Mutating a minibinder against a GNAT acetyltransferase

The target is a GNAT superfamily N-acetyltransferase from Hyphomicrobiales.

Target sequence: MEMGDGRSFRRPSERRHGLGCKLDTAQPLPHPAEMLPVFEILEPTDEERNKVLALLLDFNALHTAHVIDRPHLGIVLKDPNTSEIIGGLYAVDEYNWLFIKYVIVPSALRGKGFGTKLMNEAERIARERAYVGIFLDTFDFQAKPFYLKLGFEQFGELEGDEQTPRRFFLKKVLSGE

Starting minibinder sequence: SAELVRELRRMLREELEEKRGFRVRIEVVAEDPGGNTELLVVLENLHASRVTMLLVNVQDYPDVDAIFDMLVEASR

This is the structural model for those sequences.
Amino acid sequence: MEMGDGRSFRRPSERRHGLGCKLDTAQPLPHPAEMLPVFEILEPTDEERNKVLALLLDFNALHTAHVIDRPHLGIVLKDPNTSEIIGGLYAVDEYNWLFIKYVIVPSALRGKGFGTKLMNEAERIARERAYVGIFLDTFDFQAKPFYLKLGFEQFGELEGDEQTPRRFFLKKVLSGE
Amino acid sequence: SAELVRELRRMLREELEEKRGFRVRIEVVAEDPGGNTELLVVLENLHASRVTMLLVNVQDYPDVDAIFDMLVEASR
């Protein structure tokens, strides 16, 4: 029996059982920790991540009538000369909210309104597909004022410091439109 | 350039909207005195949940047919 490192659950020690142990120290049965799962800290495989996600989705399905069945949304900027994707937006159905996970416009196209065009297209599609709203997060060195001009409002913040950028959580409600 | 946009819109409607289930939009985003026209072309594949946006400099193409052929290829 090895009660080695602090990461393993503490076990009753390798010590002998003492004479006259109190109720809480005299159990002959397996300690509850012997029934606990083993925790490992690993770089996860894709299979491990997908399994954890599936378990979460199974749990969520017991608690909501919404089924995540809208397709993921991709809006890509293509270079017509090379056919390469040079920017765009990727979003998913998060229980009736369109969650924009990635949005990027190449620096050569900034100042030409392409960020607005990407977001307006995502919003048009979100309304067409009857989403409640759109949400996203952005760092303070990105374009928070840009989203505010588009009618987003802040609903959360992770505070920053000298080495940690501040992060904002923004939403736009579309219901009733 | 308005004539080019109208013809391109007609060709894309016929090939992509009517035959392949797309929604197509074309916007003139810049027009300069030197004759260059920049078009934003939005190709929405209604069946695939995918939108392709292209910034097209009209001067890079010999005619509207070349622009059309490029856009059809980009839609795939």

Every structure and every verdict on binding here is computed rather than measured.

The first variant changes binder serine 49 to valine. This loop serine rests against target Pro71 and hydrogen bonds to Arg129 and the backbone of His72, while its own backbone pairs with that of target Gly74. In terms of predicted binding, the mutation is a step backward from the starting design, which remains the template, the best design so far and the one on which each variant is built. Val49 touches Pro71 and Arg129 but makes none of the hydrogen bonds. Nonpolar contact appears to be a poor substitute for the serine hydroxyl.

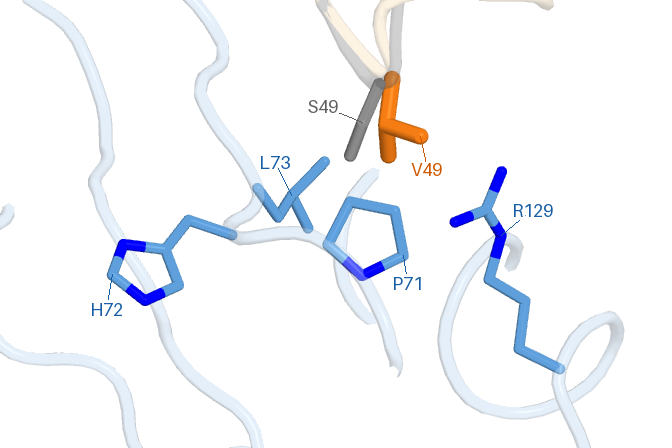
Serine 49 to valine, with the old side chain in gray, the new one in orange, and target Pro71, His72, Leu73 and Arg129 in blue. Each close-up shows one of several predicted models, with close polar atoms joined by dashes; the text goes by what most predictions agree on, which may be fewer bonds.

The next mutation is arginine 50 to valine, in the binder's third strand, where the arginine only grazes target Gly74. This variant is predicted to bind better and becomes the template. Val50 has just as little contact with the target, so the contacts do not explain the gain. One possibility is that valine, whose branched side chain favors an extended backbone, steadies the strand.

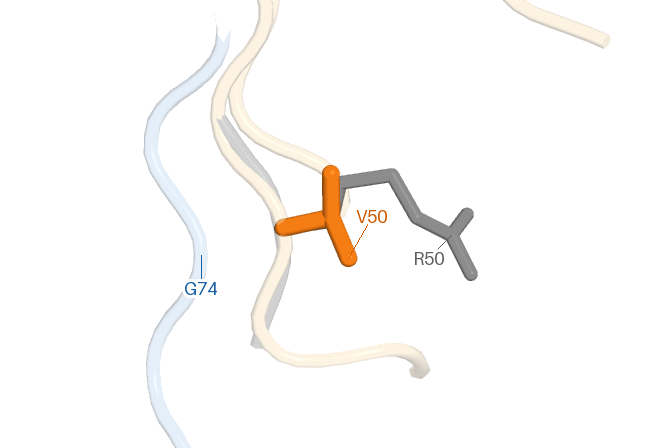
Arginine 50 to valine, beside target Gly74.

In the binder's first strand, glutamate 27 to lysine reverses a charge that forms a salt bridge with target Lys117. The computed binding call is essentially no change, and the template keeps its glutamate. Lys27 finds no lasting partner on the target. The bridge seems to contribute little, as is common for ion pairs exposed to water.

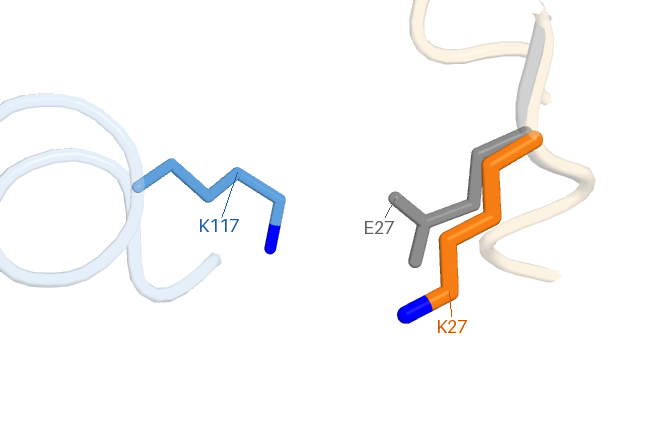
Glutamate 27 to lysine, with target Lys117.

Glutamate 44 to leucine alters the binder's second strand. The glutamate forms a salt bridge with target Arg124, while lying close to the like charges of target Glu121 and Glu128. With leucine, predicted binding comes out far weaker than for the template, and the mutation is discarded. The variant cannot be placed reliably on the target, so its contacts are unknown. The pairing with Arg124 may be worth much more than any relief from the neighboring acids.

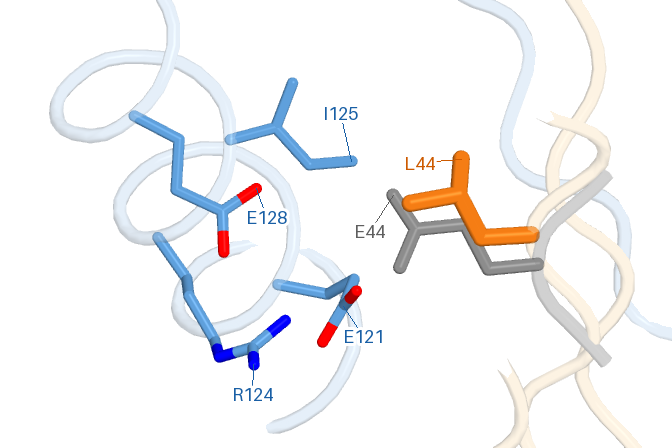
Glutamate 44 to leucine, with target Glu121, Arg124, Ile125 and Glu128.

Methionine 53 to valine shortens a side chain in the binder's third strand. The methionine lies against target Ile75, Leu77, Leu118 and Glu121, and its backbone hydrogen bonds to those of Val76 and Lys78. For modelled binding, this is a large step backward, and Met53 stays. No dependable bound arrangement emerges. Valine is hydrophobic and suits a strand, but it is probably too short to reach across the target's strand and helix as methionine does.

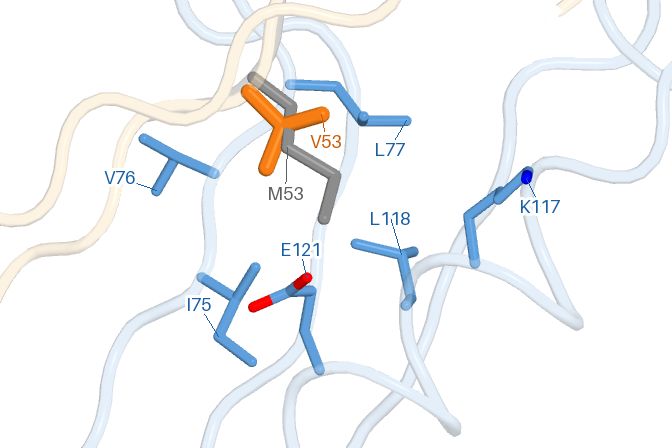
Methionine 53 to valine, among target Ile75, Leu77, Leu118 and Glu121.

Serine 49 to glycine removes the binder side chain that meets target Pro71, His72 and Arg129. The variant is predicted to bind worse and is dropped. Gly49 retains only the backbone hydrogen bond to target Gly74. Since both valine and glycine fall short, the likely requirement is the hydroxyl itself, although glycine may also loosen the loop.

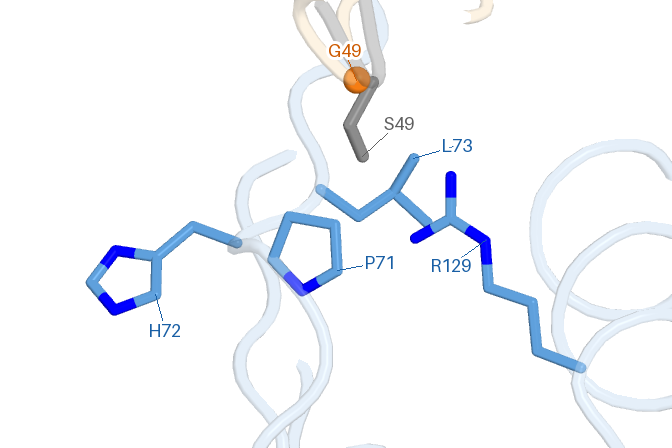
Serine 49 to glycine, with target Pro71, His72, Leu73 and Arg129.

Valine 29 to lysine places a charge in the binder's first strand, where the valine makes only glancing contact with target Lys117. The predicted effect on binding is neutral, and the template is unchanged. Lys29 does form a hydrogen bond to the backbone of target Lys112. The cost of ordering a long, flexible side chain may cancel what that bond provides.

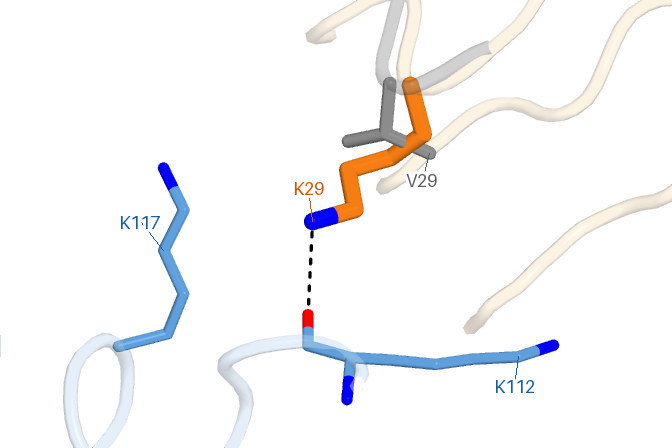
Valine 29 to lysine, near target Lys112 and Lys117.

Methionine 53 to proline returns to the binder residue that sits among target Ile75, Leu77, Leu118 and Glu121 and pairs with the backbone of Val76 and Lys78. With proline, computed binding comes out far weaker, and the template stands. As with valine, there is no trustworthy model of the complex. Both replacements lack methionine's reach, and proline also has no backbone amide hydrogen, which probably disrupts the pairing between strands.

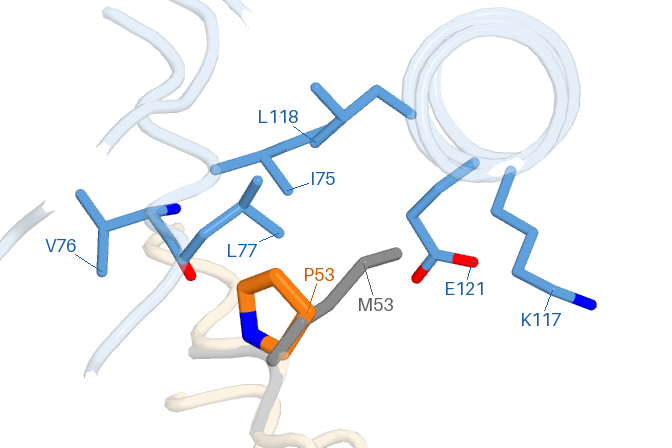
Methionine 53 to proline, laid onto the template's pose, with target Ile75, Val76, Leu77, Leu118 and Glu121.

Alanine 74 to asparagine lies in the binder's second helix, where the alanine hydrogen bonds through its backbone to target Lys78. In terms of predicted binding, the mutation is an improvement, and the template now carries both Val50 and Asn74. The asparagine preserves the backbone bond, settles against target Lys78 and Ser83, and adds a hydrogen bond to Ser83. The gain plausibly comes from a short polar side chain reaching a new partner without disturbing the existing one.

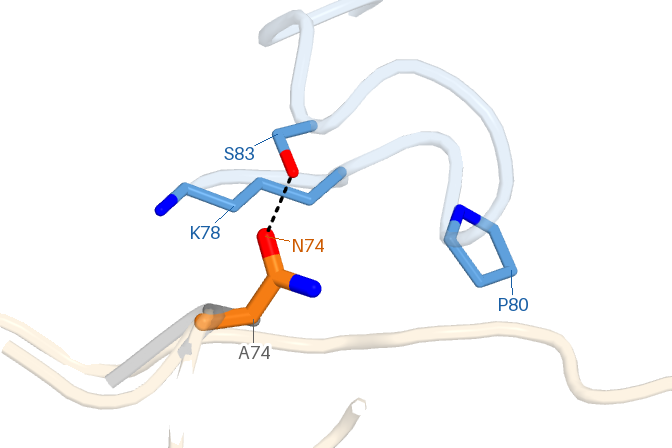
Alanine 74 to asparagine, with target Lys78, Pro80 and Ser83.

Glutamate 38 to arginine reverses a charge in the binder's second strand. The glutamate forms a salt bridge with target Lys112 in the starting design, but only brushes it in the current template. The variant is expected to bind worse and is set aside. Arg38 brings a positive charge close to Lys112, so repulsion is the likely cause. Even a residue that makes little contact can be constrained by the charge of its surroundings.

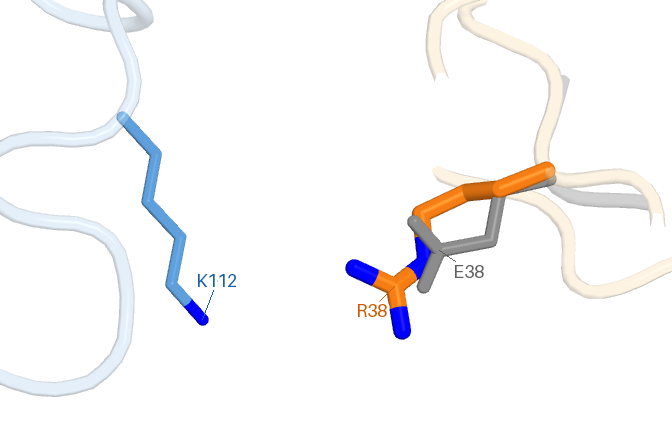
Glutamate 38 to arginine, beside target Lys112.

Valine 29 to isoleucine slightly enlarges the binder residue that skims target Lys117. The computed call is no appreciable change in binding, so Val29 remains. Ile29 has the same marginal contact with Lys117. Taken with the lysine variant, this suggests a tolerant position at the rim of the interface.

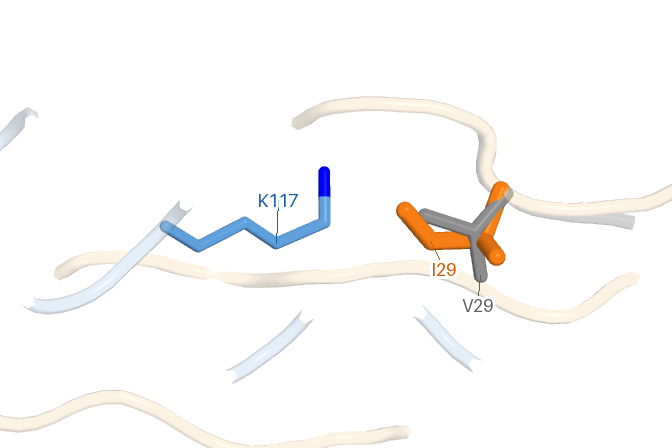
Valine 29 to isoleucine, with target Lys117.

Glutamate 44 to alanine trims the binder side chain that pairs with target Arg124 between Glu121 and Glu128. With alanine, predicted binding comes out far weaker than for the template, which keeps Glu44. Ala44 has no persistent contact with the target. Elsewhere, binder Arg25 comes to lie against Arg124, and binder Leu40 loses its contact with target Phe114. Because a small and a large nonpolar residue both fare badly at position 44, the missing carboxylate is the simplest explanation.

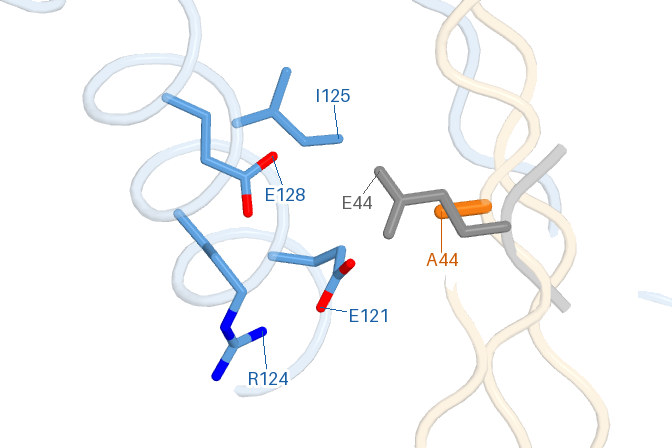
Glutamate 44 to alanine, with target Glu121, Arg124, Ile125 and Glu128.

Valine 51 to tyrosine introduces an aromatic ring into the binder's third strand. The valine fits against target Ile75 and Glu121, and its backbone hydrogen bonds to those of Gly74 and Val76. Modelled binding takes a large step backward, and the mutation is not kept. The variant has no well-defined position on the target. The ring is probably too bulky for the space that valine fills and would push the paired strands apart.

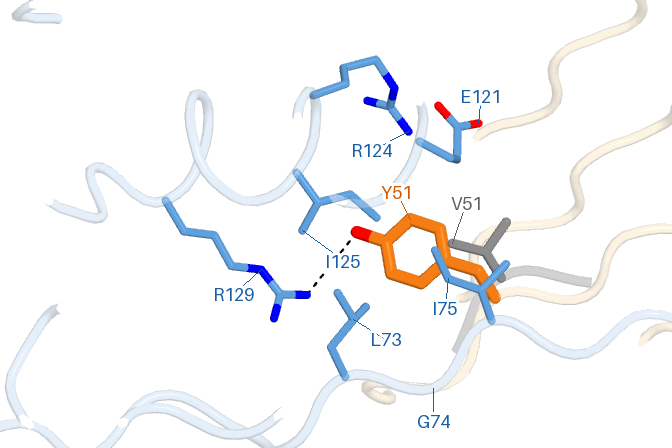
Valine 51 to tyrosine, among target Gly74, Ile75, Glu121, Ile125 and Arg129.

Serine 49 to glycine is now tried on the template containing Asn74, where binder Ser49 still engages target Pro71, His72, Gly74 and Arg129. This variant is predicted to bind far worse and is dropped. Once again only the backbone bond to Gly74 survives, so the added contacts of the binder's helix apparently cannot replace those of the serine. The contacts do not show why the loss is larger on this template.

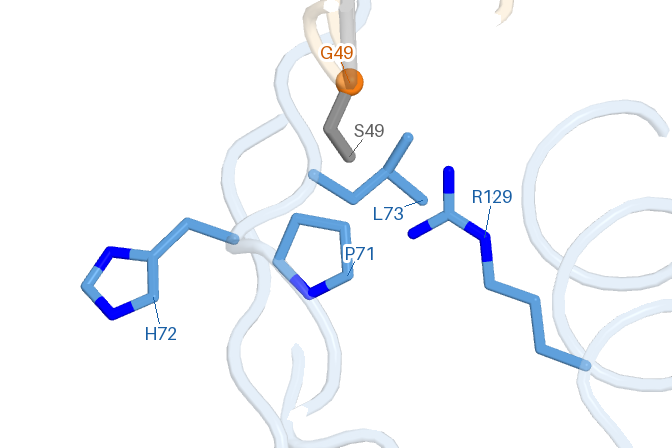
Serine 49 to glycine in the Asn74 template, with target Pro71, His72, Leu73 and Arg129.

Asparagine 74 to glutamine lengthens the binder side chain by one methylene group. The asparagine touches target Lys78 and Ser83, hydrogen bonding to the former through its backbone and to the latter through its side chain. The predicted binding call is a large loss, and Asn74 is retained. Gln74 still touches Ser83 and hydrogen bonds to Lys78, Ser83 and the backbone of target Pro80, but its own backbone bond to Lys78 is gone. The longer side chain may shift the helix or cost more to hold in place, although the contacts alone hardly account for so large a loss.

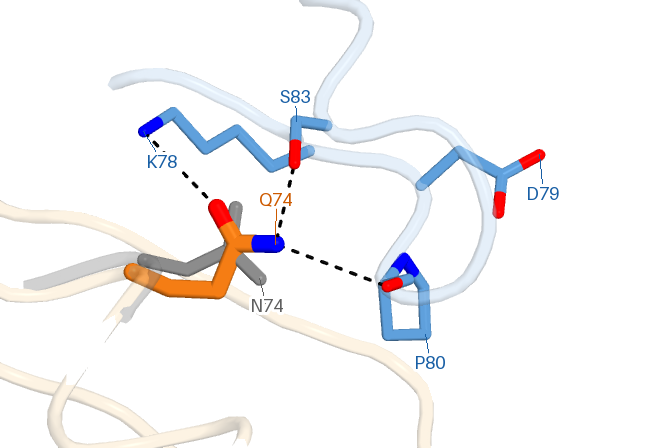
Asparagine 74 to glutamine, with target Lys78, Asp79, Pro80 and Ser83.

The best design overall carries two mutations, arginine 50 to valine and alanine 74 to asparagine. It is predicted to bind far better than the starting design, and its interface is modelled with confidence.

Final minibinder sequence: SAELVRELRRMLREELEEKRGFRVRIEVVAEDPGGNTELLVVLENLHASVVTMLLVNVQDYPDVDAIFDMLVENSR

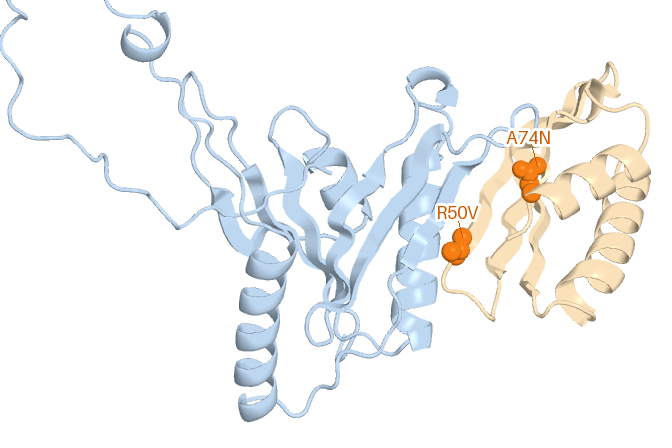
The final complex, with the target in pale blue, the binder in pale orange, and the side chains of binder Val50 and Asn74 as orange spheres.

The predictions favor a binder that lays a strand alongside target residues Gly74 to Lys78, pairing through the backbone at binder positions 49, 51 and 53. Along that stretch they favor a small hydroxyl side chain at 49 for target His72 and Arg129, a compact hydrophobic one at 51 against target Ile75, and a long, flexible hydrophobic one at 53 that reaches target Leu77 and Leu118. Valine is preferred to arginine at 50, perhaps for the sake of the strand itself. Beyond the strand, they favor a carboxylate at binder position 44 facing target Arg124, and the short amide of asparagine at 74 beside target Lys78 and Ser83.

Binder positions 27 and 29 tolerate the substitutions tried, even when a salt bridge is lost or a hydrogen bond gained. On the predicted evidence, the changes to avoid in the binder are removing the hydroxyl at 49, a bulky ring at 51, a short side chain or proline at 53, a nonpolar residue at 44, a longer amide at 74, and a positive charge at 38 next to target Lys112.